Tuning a helical minibinder against RsbW

The starting design is an 80-residue helical minibinder that rests its first and third helices on a mostly helical face of the serine-protein kinase RsbW from Urinicoccus. Every structure and binding effect described here is a prediction, and none comes from an experiment.

The target sequence is: MNDFLSLSFPRKKDYIPVARLTTSYLASLKNLDLDTIEDLRMIVTEACNLSYFLQEDQGDISLKISLGKEEITFAISCPYPEKIKEDDGSLMSESIIRSLADDLDYRDSTMLIFKSIYTDQ

The starting binder is: MSASALFLFRKFLKRFLRAIRRIPAFLGGDEAEEGFEKLIEDQREAFRRNFSDSDYEEVLRLFRRYYRRYKREYRETYIN

A model of the two together, with the target as the first chain:
């Protein structure tokens, strides 16, 4: 059974730190090492940056964080992922997520990010 | 950038991201910038072996752009 937390917040960069702090707290419940916690903080920050940039209307950003026994999953609104290639900043944000997470998928106007939290380091 | 170049870029990116976390947060702007430039210089030979000249310039531009954002979001703004 996976616990989850869902956030909905305005499309304003001021709220990205809320997503980051929430991620930090949830990660602390899993006794993760500092590098993994910092990786997760970077992942959610860059995911929010992409959602903020790629959402053409001014609707709210939707973020769901799921905690499994050995993984964390982020699902965040991302209606126009094809636009990432048109902007160097967006390409960099996506590359950061792909470098730190285990997988990144786009489905149904949602960006899905998977990170194993039980790793030998 | 080709698919194989992108794969290598992501490997160097992870190393880069973990390395910039080690630049002491108490350093002033000039010293932090020197730390970043040394980090880039230490990677130069590895980059030149693995990337074309044009890919290397693009990778460098992206790293510098990100470090500016990193300073803003993690070192120079509020801490919560």
């Amino acid at each position: 059974m996976n616990d989850f937390l869902s956030l909905s917040f305005p499309r304003k960069k001021d709220y990205i730190p809320v997503a980051r702090l929430t991620t930090s707290y949830l990660a602390s419940l899993k006794n993760l090492d500092l590098d993994t916690i910092e990786d997760l903080r970077m992942i959610v920050t860059e995911a929010c940056n992409l959602s903020y940039f790629l959402q053409e209307d001014q609707g709210d950003i939707s973020l769901k964080i799921s905690l499994g026994k050995e993984e964390i999953t982020f699902a965040i609104s991302c209606p126009y992922p094809e636009k990432i290639k048109e902007d160097d900043g967006s390409l960099m944000s996506e590359s950061i997520i792909r470098s730190l997470a285990d997988d990144l998928d786009y489905r149904d106007s949602t960006m899905l990010i998977f990170k194993s939290i039980y790793t030998d380091q | 950038m080709s698919a194989s170049a992108l794969f290598l870029f992501r490997k160097f990116l992870k190393r880069f991201l973990r390395a910039i976390r080690r630049i002491p947060a108490f350093l002033g702007g000039d010293e932090a910038e020197e730390g970043f430039e040394k980090l880039i210089e230490d990677q130069r030979e590895a980059f030149r072996r693995n990337f074309s000249d044009s890919d290397y310039e693009e990778v460098l531009r992206l790293f510098r752009r990100y470090y500016r954002r990193y300073k803003r979001e993690y070192r120079e703004t509020y801490i919560n």

On the binder's first helix, Leu13 and Leu17 lie against a largely nonpolar patch that includes the target's Met42, Ile96 and Leu100, while Arg18 and Arg21 reach an acidic stretch around target Asp35 and Asp39. On its third helix, Phe63 and Tyr66 meet target Met92, and arginines pair with target Asp88 and Glu46. Each candidate swaps one or two binder residues in the running best and is compared with it.

Arg65 to Gln leaves the binder's predicted hold on the target as it was. The arginine, on the third helix, forms a salt bridge with target Asp88, and the neutral glutamine finds no lasting partner. That bridge appears to be worth little, as is common for charge pairs exposed to water. The starting design stays the running best.

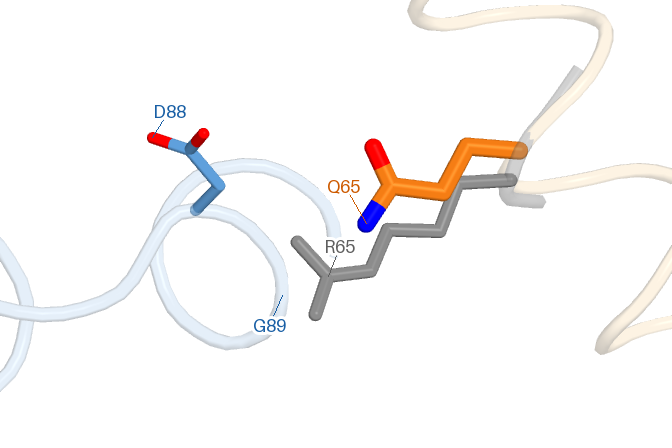
Arg65 to Gln near target Asp88 and Gly89, with the old side chain in gray, the new one in orange and target residues in blue. Throughout, dashed lines are the polar contacts of just the one model drawn; some don't hold up in repeat predictions, and the text doesn't count them.

For Leu13 to Arg, the computed verdict is strongly unfavorable. Leucine sits against target Ser95, Ile96 and Ser99, and with arginine there the binder has no reliable placement at all. The likely trouble is a long, charged side chain forced into a snug spot with no acid to pair with.

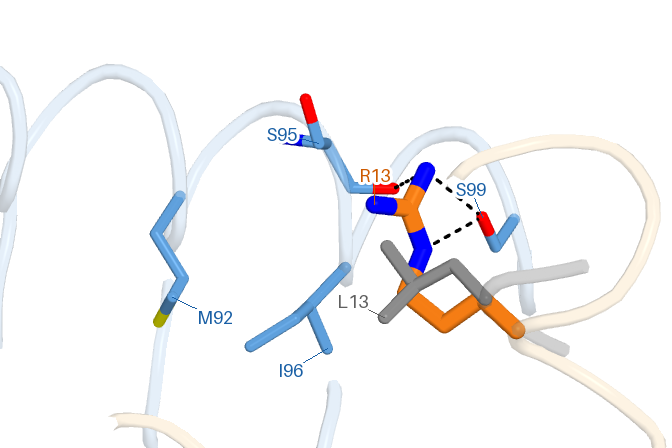
Leu13 to Arg beside target Met92, Ser95, Ile96 and Ser99.

Incorporating Tyr66 to Leu is not expected to alter affinity. The tyrosine covers target Met92 and Ile96, whereas leucine keeps only Ile96. Binder Phe9 now reaches Met92, which may make up the difference. Tyr66 stays.

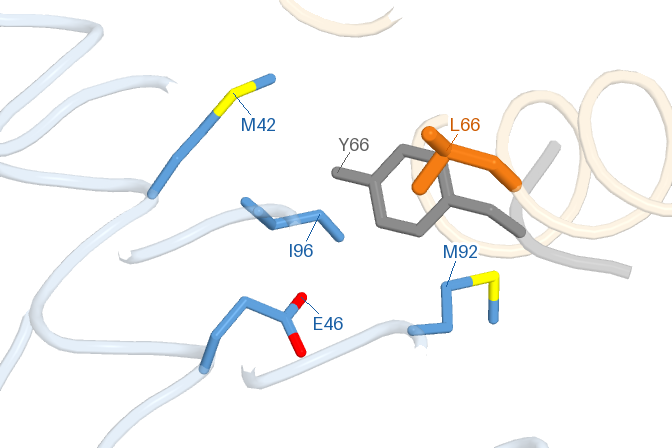
Tyr66 to Leu with target Met42, Glu46, Met92 and Ile96.

Lys14 to Met comes back with predicted affinity flat. On the first helix, lysine leans on target Leu100, while methionine only grazes that residue and Ser99. A greasier side chain might seem a natural partner for a leucine, but this one makes too little contact to offer an evident advantage.

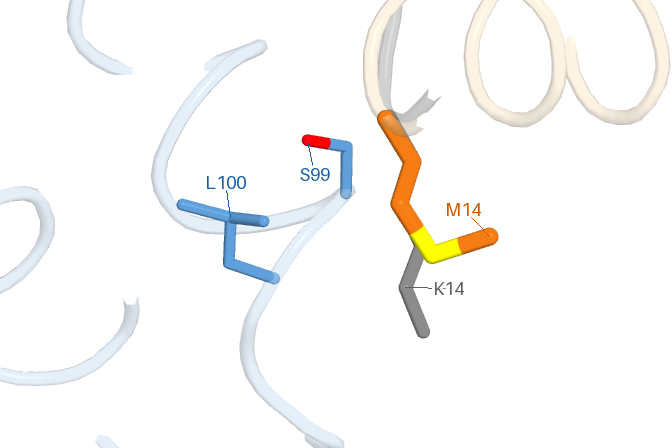
Lys14 to Met next to target Ser99 and Leu100.

Arg10 to Gly seems to leave modelled affinity intact. This first-helix arginine lies against target Arg98, putting like charges close together. Glycine removes both the repulsion and the packing, and merely brushes target Ser99. The two effects may roughly cancel, and the swap is not kept.

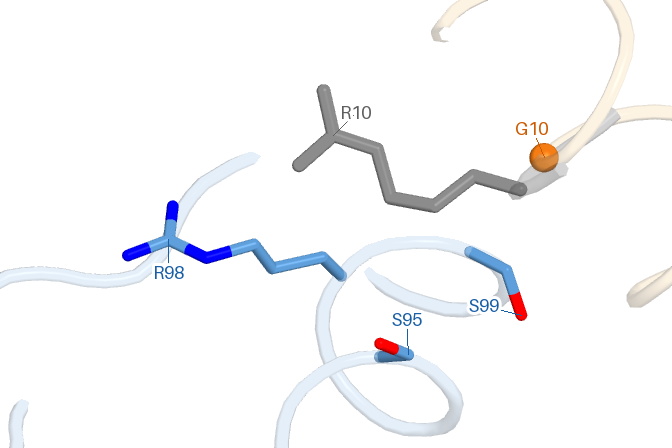
Arg10 to Gly facing target Ser95, Arg98 and Ser99.

Arg21 to Ser loosens the predicted hold. Arginine makes salt bridges with target Asp35 and Asp39 and lays its long stem along Glu38 and Met42. Serine is short and uncharged, with only faint contact to the latter pair. Losing both reach and charge at this acidic patch plausibly explains the drop.

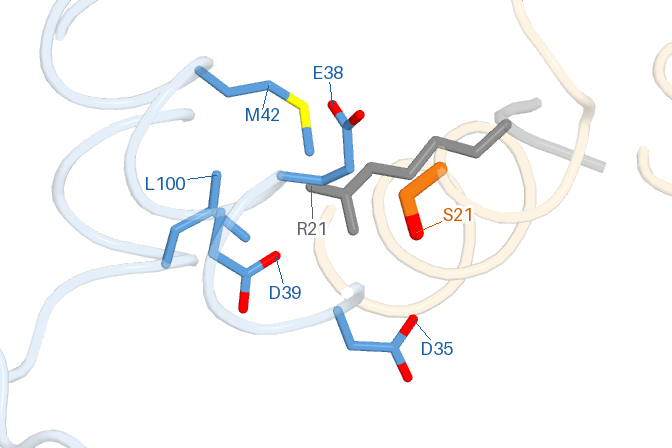
Arg21 to Ser with target Asp35, Glu38, Asp39 and Met42.

Looking at Leu6 to Tyr together with Leu62 to Asp, the predicted verdict is neutral. On the first helix, Leu6 has no stable contact and tyrosine just skims target Ser95. On the third, leucine and aspartate alike come only lightly against target Met92. Both positions appear peripheral, and neither swap carries forward.

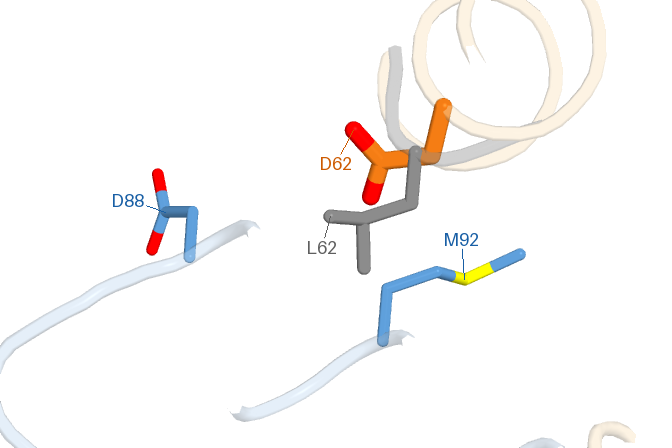
Leu62 to Asp near target Asp88 and Met92.

Incorporating Leu17 to Glu and Arg18 to Gln is predicted to reduce affinity sharply. Leu17 normally nestles among target Met42, Ile96 and Leu100, and Arg18 forms a salt bridge with target Asp39. The candidate yields no trustworthy bound arrangement. Burying an acid among nonpolar groups is usually costly, and a charge pair goes too, but the blame cannot be divided between the swaps.

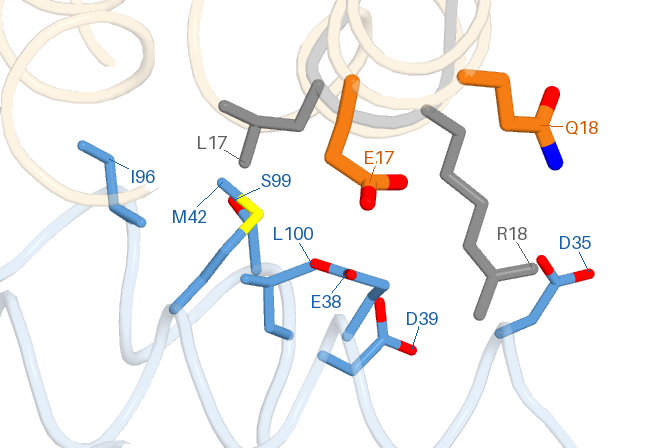
Leu17 to Glu and Arg18 to Gln with target Asp35, Asp39, Met42, Ile96 and Leu100.

With Arg10 to Tyr, computed affinity goes up. Where arginine presses a positive charge against target Arg98, tyrosine lays an uncharged ring across Ser95, Arg98 and Ser99. Glycine also removed the charge and gained nothing, so the benefit probably depends on the added packing. Aromatic rings often sit well against arginine. This candidate becomes the running best, and Tyr10 carries forward.

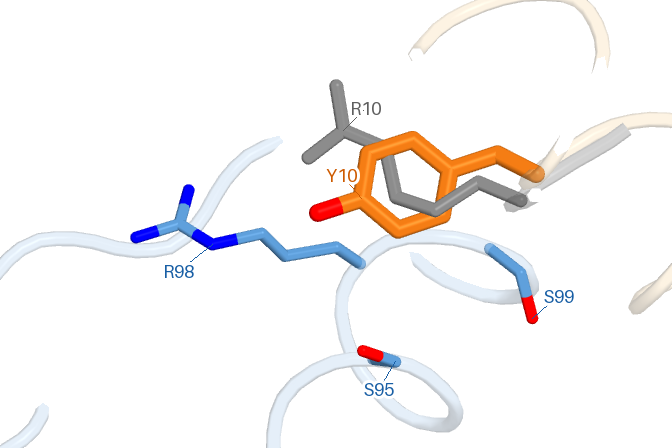
Arg10 to Tyr against target Ser95, Arg98 and Ser99.

Arg65 to Leu seems to leave predicted affinity where it is. In the Tyr10 design, the arginine is only loosely associated with target Asp88 and Gly89, and leucine settles on nothing. With little to lose and no new partner, an even result is understandable. Arg65 stays.

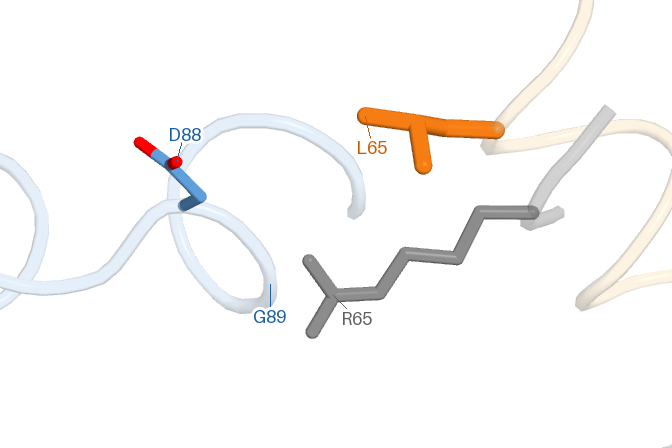
Arg65 to Leu near target Asp88 and Gly89.

Leu13 to Thr leaves the modelled hold far looser. Threonine still reaches target Ile96 and Ser99 but loses Ser95, and binder Tyr10 slips off Ser99. Those shifts look modest for so large a penalty. Threonine is smaller, more polar and less comfortable in a helix, so, taken with the arginine result, this suggests a site that needs a well-fitted nonpolar side chain.

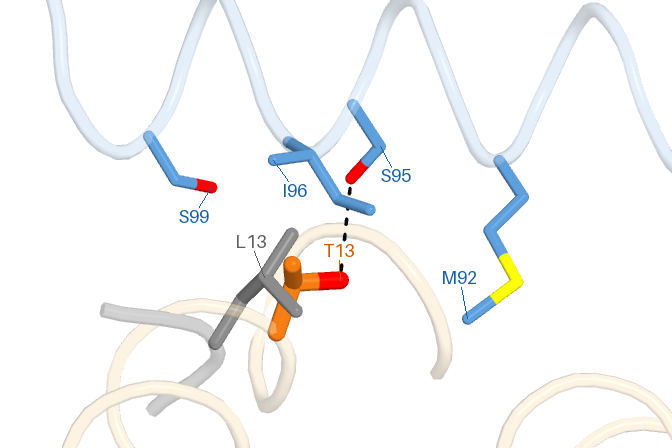
Leu13 to Thr beside target Met92, Ser95, Ile96 and Ser99.

For Leu13 to Arg combined with Arg69 to Val, the computed verdict is heavily unfavorable. The pair replaces the leucine lying on target Ile96 and removes the third helix's salt bridge to target Glu46, and no dependable complex emerges. Arginine at position 13 was already very damaging alone, so this says little about valine at 69.

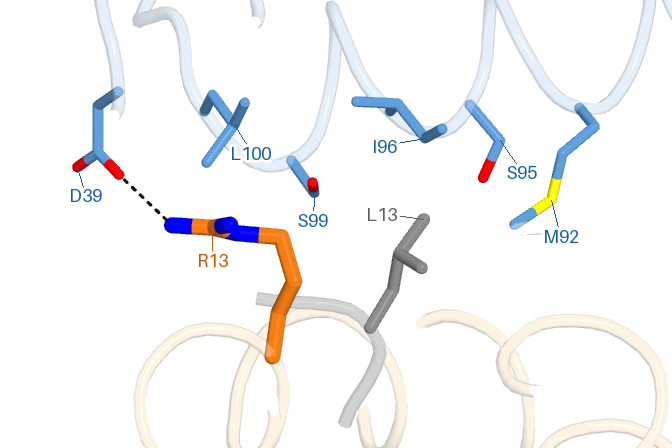
Leu13 to Arg with target Met92, Ser95, Ile96, Ser99 and Leu100.

Incorporating Glu73 to Asp should not alter affinity, by the prediction. The glutamate, on the third helix, sits close to the like charge of target Glu46. The shorter aspartate withdraws from it and grazes target Lys13. Meanwhile, binder Tyr70 loses its contact with target Met42, so any relief may be offset. Glu73 stays.

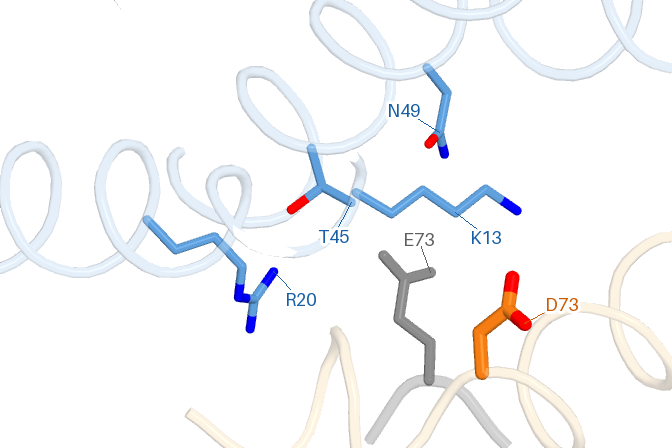
Glu73 to Asp with target Lys13, Arg20, Thr45 and Asn49.

Arg21 to His sends predicted affinity steeply down. In the running best, arginine hydrogen bonds to the backbone of target Asp35 and Glu38 and forms a salt bridge with Asp39. Histidine keeps the packing on Glu38 and Met42 but none of those polar links. As with serine, the inference is that this position needs a long, positively charged side chain, and that packing alone cannot stand in for it.

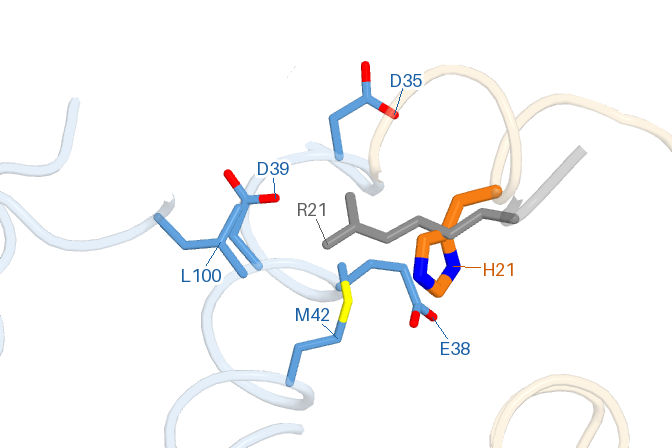
Arg21 to His with target Asp35, Glu38, Asp39 and Met42.

Arg69 to Lys seems to enhance modelled affinity. Both side chains form a salt bridge with target Glu46, so the contacts do not explain the gain. Lysine's smaller charged tip might simply fit the space better. This is the new running best, carrying Tyr10 and Lys69.

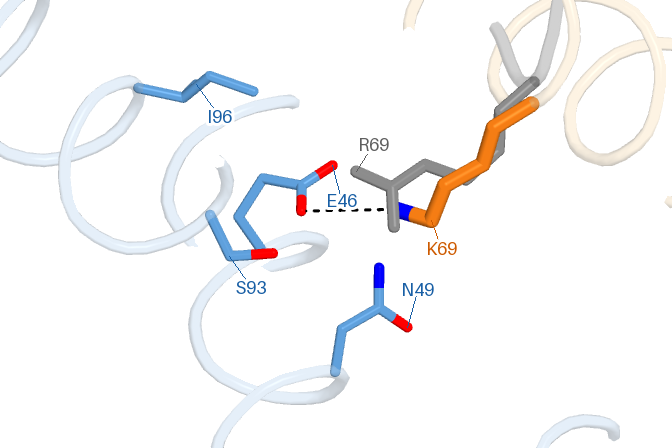
Arg69 to Lys with target Glu46, Asn49, Ser93 and Ile96.

Arg65 to Leu, on this new background, leaves the predicted hold unchanged. Here arginine does make its salt bridge with target Asp88, and leucine exchanges it for nonpolar contact with target Met92. Binder Lys69 also reaches Met92, while binder Leu13 loses touch with target Ile96. The trade looks even, and the swap is not kept.

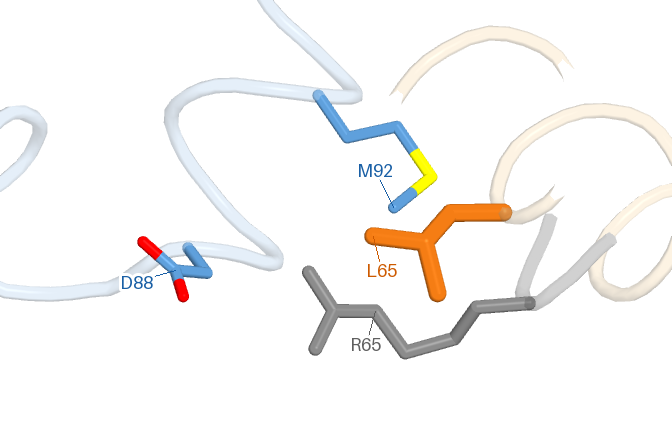
Arg65 to Leu with target Asp88 and Met92.

Looking at Leu13 to Met with Arg21 to Glu, the predicted verdict is very unfavorable. The leucine's fit against target Ile96 and the arginine's links to the acidic stretch are disturbed together, and the binder cannot be placed with confidence. Glutamate facing target Asp35 and Asp39 is a reasonable suspect, but methionine is not tested alone and cannot be cleared.

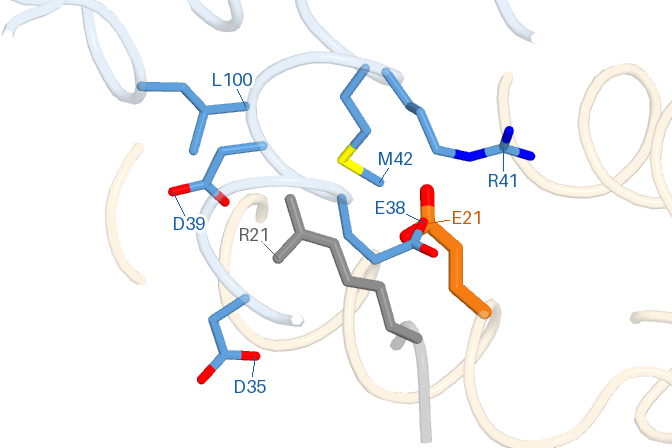
Arg21 to Glu, laid onto the earlier design's pose, with target Asp35, Glu38, Asp39 and Met42.

Incorporating Gly35 to Lys and Arg65 to Leu is predicted to boost affinity. Leucine again gives up target Asp88 for Met92. Binder Lys69 adds contact with target Met92 and Ile96, and binder Glu73 hydrogen bonds to target Asn49, although some packing on Met42 and Ile96 is lost elsewhere. Position 35, on the binder's second helix, has no lasting target contact before or after. Since Leu65 alone was neutral on this background, Lys35 appears to matter, either by itself or in combination. It may steady its helix, as replacing a flexible glycine often does. Both swaps join the running best.

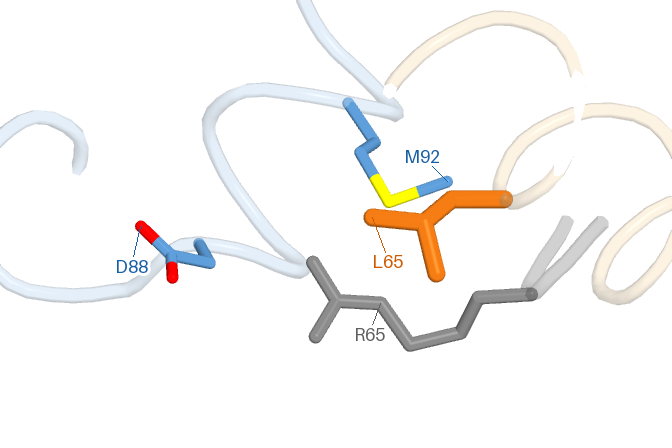
Arg65 to Leu beside target Asp88 and Met92.

Glu58 to Leu comes out level in computed affinity. In the running best, this third-helix glutamate has no persistent contact with the target, and neither does leucine. A nonpolar side chain presumably has nothing to offer so far from a partner, and Glu58 stays.

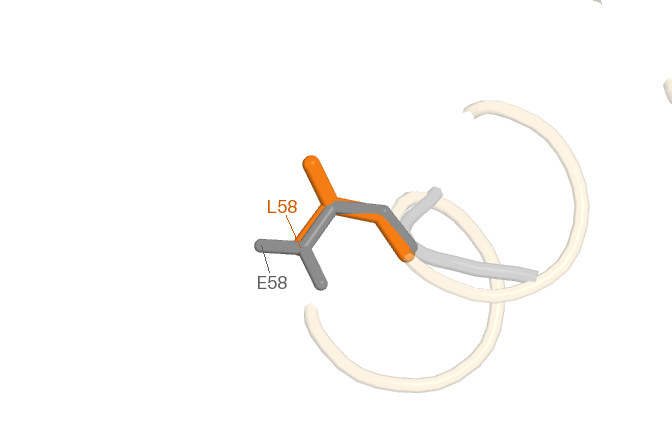
Glu58 to Leu, with no target residue close enough to be drawn.

The best design overall carries Arg10 to Tyr, Gly35 to Lys, Arg65 to Leu and Arg69 to Lys. It is predicted to bind far better than the starting design, with a confidently modelled interface.

Its sequence is: MSASALFLFYKFLKRFLRAIRRIPAFLGGDEAEEKFEKLIEDQREAFRRNFSDSDYEEVLRLFRLYYRKYKREYRETYIN

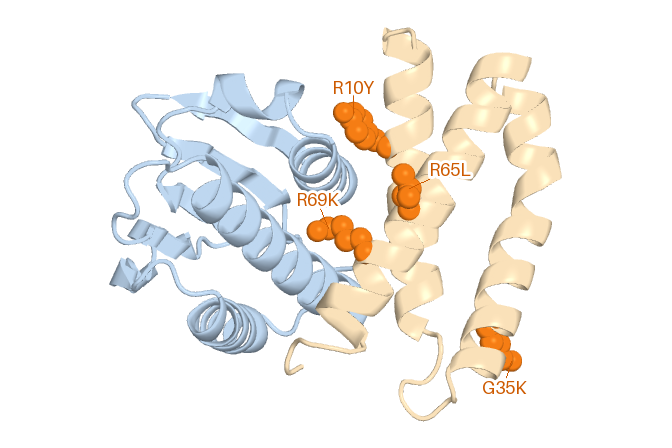
The whole final complex, with the target in pale blue, the binder in pale orange and the side chains that differ from the start as orange spheres.

For this target, the predictions favor a binder anchored by its first helix. That means leucine at position 13 against target Ser95 and Ser99, arginine at 21 reaching target Asp35 and Asp39, and an uncharged aromatic ring at 10 lying over target Arg98. Leu17, on target Ile96 and Leu100, and Arg18, paired with target Asp39, also look worth preserving, though they were only changed together.

On the third helix, the predictions prefer lysine to arginine at 69, opposite target Glu46, and accept nonpolar cover for target Met92 and Ile96 from positions 65 and 66. The salt bridge from 65 to target Asp88 appears dispensable. Away from the interface, lysine at binder position 35 is favored over glycine, at least alongside Leu65. The changes to avoid are charged or small polar residues at 13, anything that strips reach or positive charge from 21, and probably an acid at 17.